# Mutating a nanobody against an HTH hxlR-type domain-containing protein

The target is an HTH hxlR-type domain-containing protein from Mycobacteriales.

Target sequence: MQAGAYIDSVSESSTLAYDVFAKKCPSRQVFEHVTGKWGALVLGTLGTGPQRFGEIRAQVEGISDRMLTQTLRTLCDDGLAVRATASPAHPDYQLTDAGQVVAVAVRTLIAAVEAAMERGAGG

Starting nanobody, numbered sequentially along its chain: QVQLVESGGSLVQPGGSLRLSCAASGRTFSNYAMGWFRQAPGKEREFVAAISSWTGSTNYADSAKGRFTLSRDNTKNTVYLQMNSLKPDDTAVYYCAARNKRTLRSGDDKADYWGQGTQVTVSS

This is the structural model for those sequences.
């Protein structure tokens, strides 16, 4: 059983339970999903609250239904989003607590990119 | 479908204050940029103010800066435009607008939803 040993390794000064620089760490795959074009934009969009599929699609210009379906499934499999089925006729997608933390970071990155582009344009 | 309902338009004296409200029926508008436009008789509709969906940051037309304050209450799906130091030139029908994007800007004709308008009259 490796769960306790895995958690304990995070307590060491130079050792992390998760390391996105390690190719085989599960966090590497989640990082790739989060920093991908569609993952980042969908996470950023969901940061304001629950949304239906069509609402997300409308905000993320250029995403196809197939790509949005795959992106939402991936975020749900990663534990960053959930499909709320309490109303089957009108299901919402919403962020988990972990997803919300990641979405804040993603929104900060988006803002930084936009700010960098304005500095270049201004000067 | 989503509907926007403005309220609070009234007759006021120059220098007076007025608060407009725009309530969204149906789904929440926490995901929408929201704003106000106005149209005086014989003039084109012009941008007044908008509030972004992600950060709540506001953007104002030059004619509104320093006098108008836009805020939103996502629990009530409502935006408020507090208008102070009103002038006769502020007389217009004020329209609430919503866009399923982060921002709604001056000259942006891509709002997804419009209200029916509320009349503001500042007596000269």
């Amino acid at each position: 059983m490796q769960a306790g040993a895995y958690i304990d390794s995070v307590s060491e000064s130079s050792t992390l339970a998760y390391d996105v620089f390690a190719k085989k760490c599960p966090s590497r795959q989640v990082f790739e999903h989060v920093t991908g074009k569609w993952g980042a934009l969908v996470l950023g969009t969901l940061g304001t609250g629950p949304q239906r599929f069509g609402e997300i699609r409308a905000q993320v210009e250029g995403i196809s239904d197939r790509m949005l379906t795959q992106t939402l499934r991936t975020l749900c499999d990663d534990g960053l989003a959930v499909r709320a089925t309490a109303s089957p006729a009108h299901p919402d997608y919403q962020l988990t607590d972990a997803g919300q933390v990641v979405a804040v970071a993603v929104r900060t990155l988006i803002a930084a990119v936009e700010a960098a582009m304005e500095r270049g344009a201004g000067g | 479908q989503v509907q926007l309902v403005e309220s609070g338009g009234s007759l006021v004296q120059p220098g007076g204050s007025l608060r407009l409200s725009c309530a969204a029926s149906g789904r929440t508008f926490s995901n929408y940029a929201m704003g106000w436009f106005r149209q005086a008789p014989g003039k084109e509709r012009e941008f007044v103010a908008a509030i972004s969906s992600w950060t709540g940051s506001t953007n104002y037309a030059d004619s509104a800066k320093g006098r108008f304050t836009l805020s939103r209450d996502n629990t009530k799906n409502t935006v408020y435009l507090q208008m102070n130091s009103l002038k006769p030139d502020d007389t217009a029908v004020y329209y609430c607008a919503a866009r399923n994007k982060r921002t709604l800007r001056s000259g942006d004709d891509k709002a997804d939803y419009w209200g029916q308008g509320t009349q503001v009259t500042v007596s000269s």

All structures and binding outcomes here are computed predictions, not measurements.

## Round 1: K101Q+R102K

Does K101Q+R102K improve or worsen binding? It worsens predicted binding, so the starting design remains the reference, our best so far.

In the binder's CDR3, Lys101 forms a salt bridge with target Glu61 and hydrogen-bonds to the backbone of target Ala58, while Arg102 pairs with target Glu114. The variant cannot be placed reliably. Glutamine gives up a positive charge, but either mutation could be responsible.

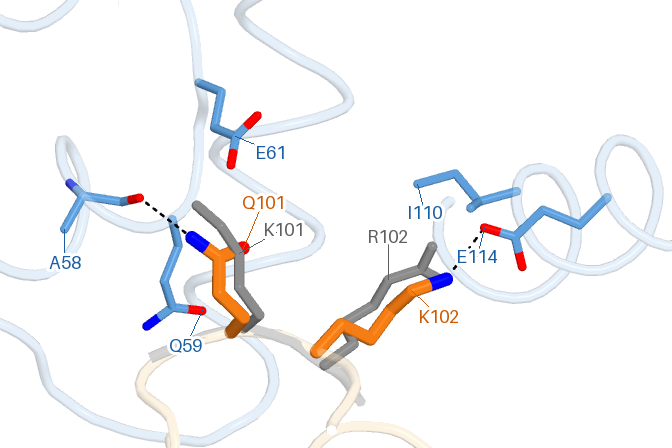
K101Q+R102K near target Ala58, Gln59, Glu61, Ile110 and Glu114, with old side chains gray, new ones orange and target residues blue. These views use one predicted model apiece and draw its polar contacts as dashes; the text follows the consensus of the predictions, so the two can differ.

## Round 2: R27M

Should the R27M variant bind worse than the reference? Yes, it is predicted to, and it is dropped.

Arg27, in CDR1, forms salt bridges with target Glu55 and Asp92 and lies against target Arg52 despite their like charges. With methionine, no dependable pose emerges. A long but uncharged side chain apparently cannot satisfy the acidic groups.

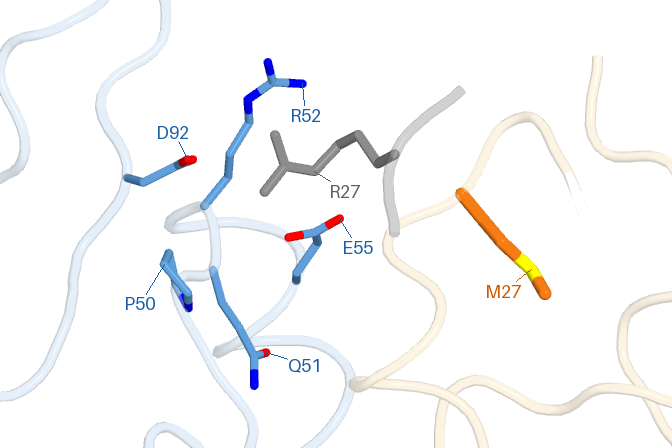
R27M beside target Pro50, Gln51, Arg52, Glu55 and Asp92.

## Round 3: R27E

How does R27E alter recognition of the target? Predicted recognition becomes far worse, so Arg27 stays.

The binder's placement is again uncertain. Glutamate might seem a good partner for target Arg52, but it would also face Glu55 and Asp92, where repulsion probably replaces arginine's salt bridges.

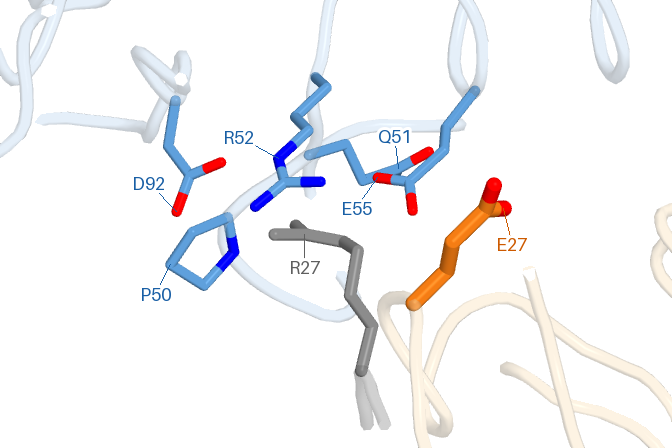
R27E, laid onto the earlier design's pose, with target Pro50, Gln51, Arg52, Glu55 and Asp92.

## Round 4: S52N

Would swapping the reference for S52N improve our binder? Yes, the model sees an improvement, and this variant becomes the reference.

Neither serine nor asparagine at this CDR2 position keeps a stable contact with the target, so contacts do not explain the gain. An effect on loop shape is one possibility.

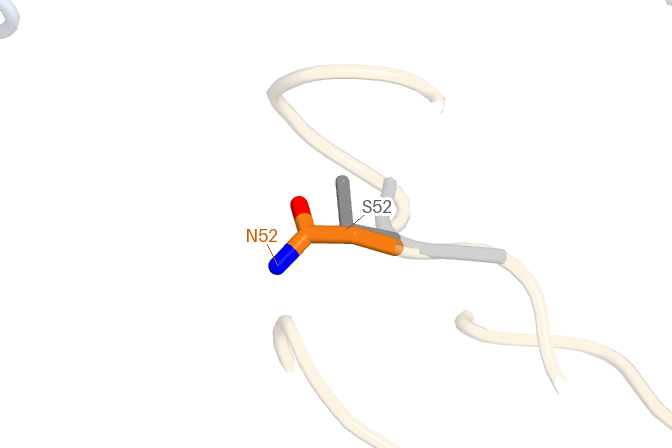
S52N, with no target residue close enough to draw.

## Round 5: W54L

How is binding affected by W54L? Very negatively, in the prediction, so the mutation is discarded.

Trp54, in CDR2, rests against Gly44, Arg107 and Ile110 on the target's helices. The leucine variant finds no convincing pose. Glycine leaves room for a broad ring, and leucine, though hydrophobic, is probably too small to cover the same surface.

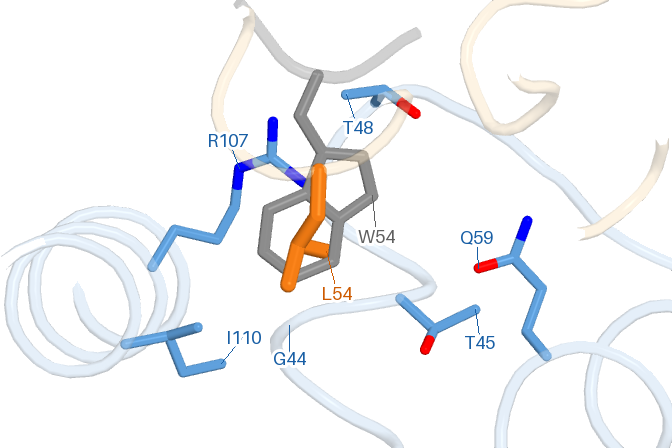
W54L among target Gly44, Thr45, Thr48, Gln59, Arg107 and Ile110.

## Round 6: R27A

Does R27A raise binding? No, it lowers predicted binding and is not kept.

Alanine makes no lasting target contact, giving up the salt bridges with Glu55 and Asp92. Binder Asn31 gains a hydrogen bond to target Thr48, apparently too little to compensate. As with methionine and glutamate, the missing positive charge is the likely problem.

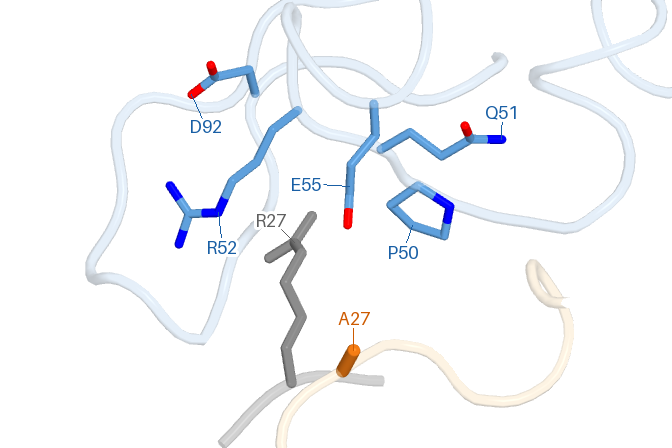
R27A with target Pro50, Gln51, Arg52, Glu55 and Asp92.

## Round 7: R102K

Is R102K alone a help or a hindrance? A hindrance to modelled binding, so Arg102 remains.

Lysine preserves the salt bridge with target Glu114, leaving the contacts unable to account for the decline. Arginine's broad, flat charged group may simply fit better.

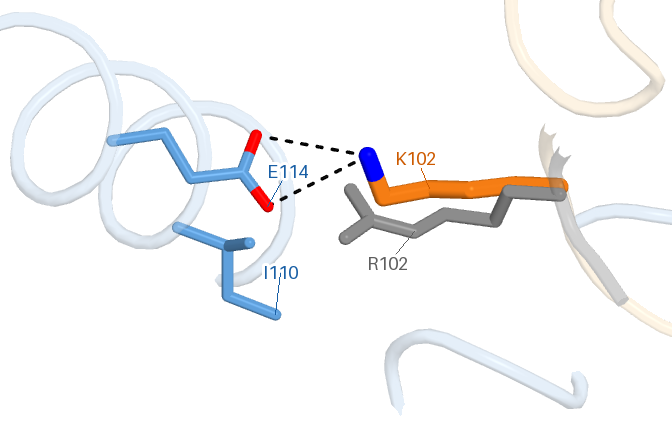
R102K beside target Ile110 and Glu114.

## Round 8: S53I+R102K

Should we expect S53I+R102K to bind worse than the reference? Yes, far worse by the prediction, and both mutations are left behind.

Ser53, in CDR2, only grazes target Thr48, and Arg102 pairs with Glu114. The variant has no trustworthy pose. Since R102K alone cost less, isoleucine probably adds to the damage, perhaps through crowding.

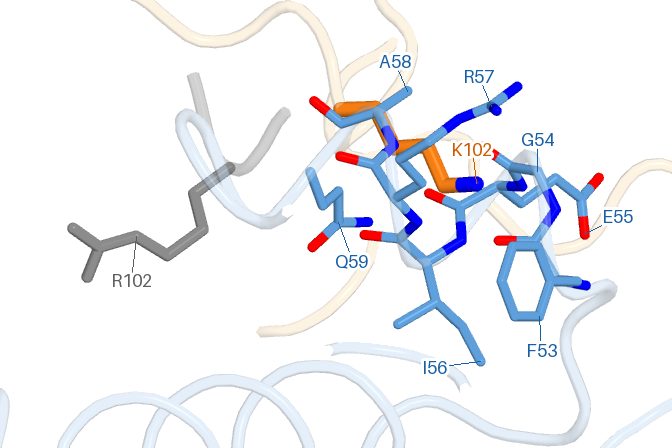
R102K in the double variant, laid onto the earlier design's pose, with target residues Phe53 through Gln59.

## Round 9: N31I

What does N31I do to recognition? Computed recognition improves, and the new reference carries S52N+N31I.

Asn31, in CDR1, lies against target Thr48 and Gln51 and hydrogen-bonds to Gln51. Isoleucine loses that bond but keeps the packing and extends it to Glu55. Polar residues have carbon-rich portions too, and covering them seems to be worth more here than the hydrogen bond.

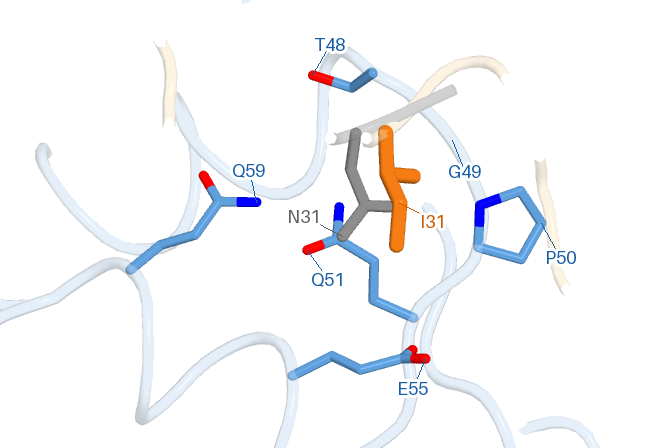
N31I with target Thr48, Gly49, Pro50, Gln51, Glu55 and Gln59.

## Round 10: S30A+S53E

Would moving to S30A+S53E give us a better binder? No, it is a large predicted setback, and the reference stands.

Ser30, in CDR1, hydrogen-bonds to the backbone of target Thr48, which Ser53 just brushes. Alanine cannot make that side-chain bond, and glutamate adds bulk and charge nearby. With the pose uncertain and both changed together, the blame cannot be divided.

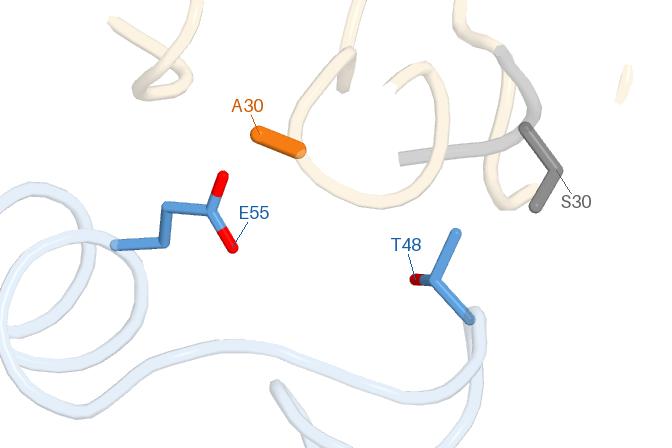
S30A, laid onto the earlier design's pose, with target Thr48 and Glu55.

## Round 11: I31V+R102H

How does binding respond to I31V+R102H? Negatively, the model says, so neither is carried forward.

The shorter valine keeps target Thr48 and reaches Gln59, but loses Gln51 and Glu55. Histidine reduces the salt bridge with Glu114 to a hydrogen bond. Binder Asn100 also loses its hydrogen bonds to Gln59 and the Glu55 backbone. New links, from binder Lys101 to the Gln59 backbone and from binder Arg105 to target Glu118, seem insufficient. Either mutation could drive the decline.

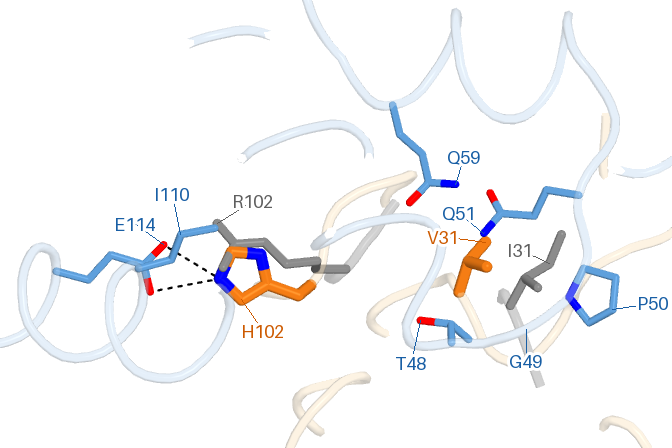
I31V+R102H with target Thr48, Gly49, Pro50, Gln51, Gln59, Ile110 and Glu114.

## Round 12: S53H+K101I

Does S53H+K101I strengthen binding? It does not; predicted binding drops sharply, and the variant is set aside.

No reliable pose is found. Isoleucine cannot reproduce Lys101's salt bridge with target Glu61, and histidine puts a ring where Ser53 skims Thr48. Every enlargement of Ser53 has accompanied a large predicted loss, though always alongside another mutation.

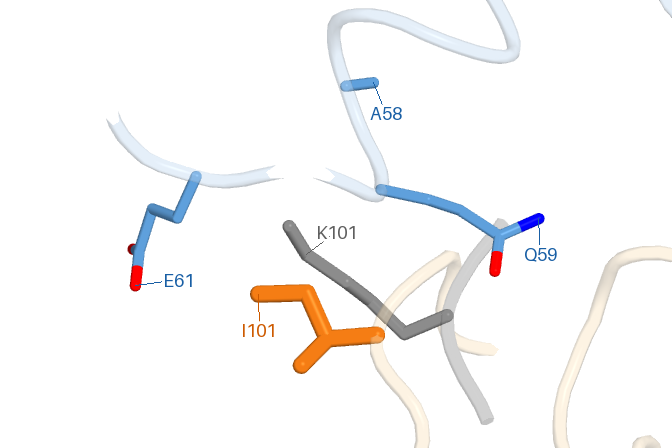
K101I with target Ala58, Gln59 and Glu61.

## Round 13: T28N+N100I

Will T28N+N100I improve binding or worsen it? It improves predicted binding, and both mutations join the reference.

In CDR1, Thr28 hardly reaches target Pro50, whereas Asn28 hydrogen-bonds to its backbone and both bonds to and packs against Glu55. In CDR3, Ile100 trades asparagine's hydrogen bonds to Gln59 and the Glu55 backbone for packing across Glu55, Ala58 and Gln59. Binder Lys101 now leans on Gln59 too. This round alone cannot say which mutation matters more.

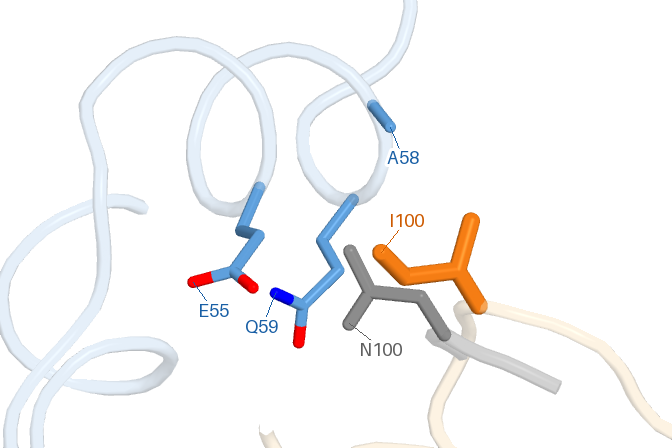
N100I against target Glu55, Ala58 and Gln59.

## Round 14: I100Q

Should the I100Q variant bind worse than the reference? No, it is predicted to bind about equally well, and Ile100 stays.

Glutamine touches only target Ala58, giving up Glu55 and Gln59 at no clear cost. Isoleucine's wider packing therefore seems dispensable, which hints, without proving it, that Asn28 supplied much of the previous gain.

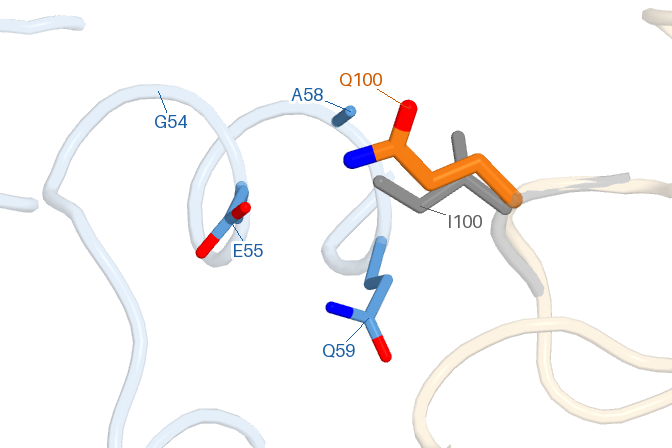
I100Q with target Gly54, Glu55, Ala58 and Gln59.

## Round 15: R27F+I100K

How does R27F+I100K change recognition? Modelled recognition worsens, and the reference is retained.

Phenylalanine holds no steady contact in place of Arg27's salt bridges with target Glu55 and Asp92. Lys100 keeps Ala58 but loses Glu55, and both it and binder Ile31 form backbone hydrogen bonds with target Gln59. The earlier Arg27 replacements make R27F the likelier culprit, though I100K is untested alone.

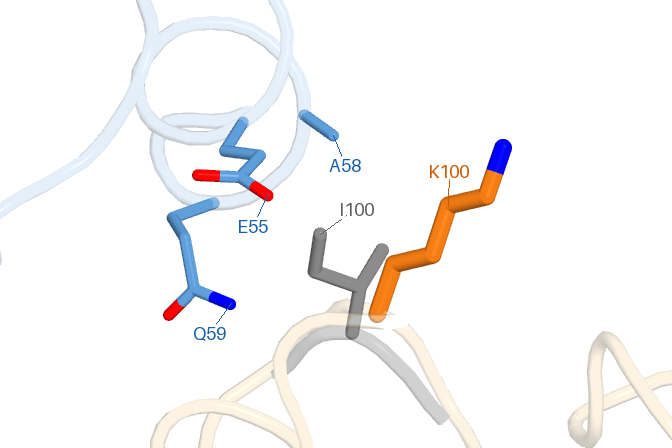
I100K with target Glu55, Ala58 and Gln59.

## What this target wants from a binder

The best design comes from round 13 and carries T28N+N31I+S52N+N100I. It is predicted to bind far better than the start, with a confidently modelled interface.

Final sequence: QVQLVESGGSLVQPGGSLRLSCAASGRNFSIYAMGWFRQAPGKEREFVAAINSWTGSTNYADSAKGRFTLSRDNTKNTVYLQMNSLKPDDTAVYYCAARIKRTLRSGDDKADYWGQGTQVTVSS

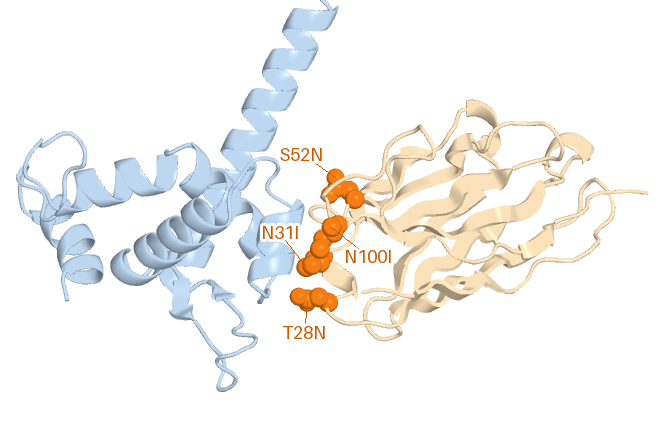
The final complex, with the target pale blue, the binder pale orange and side chains that differ from the start as orange spheres.

The predictions favor arginine at binder position 27, facing target Glu55 and Asp92, and at 102, facing Glu114, where even lysine falls short. They favor tryptophan's broad ring at 54, covering target Gly44, Thr45, Arg107 and Ile110, and isoleucine at 31, against Thr48, Gln51 and Glu55. Asparagine at 52 helps without a steady contact.

With less certainty, since these positions changed only in pairs, they favor hydrogen-bonding asparagine at 28, serines at 30 and 53, and lysine at 101, which finally bonds to the target's Ala58 backbone and packs against Gln59 and Glu61. Position 100 accepts either isoleucine or glutamine.

The predictions argue against removing or, especially, reversing the charge at 27, shrinking Trp54, replacing Arg102 and, tentatively, enlarging Ser53.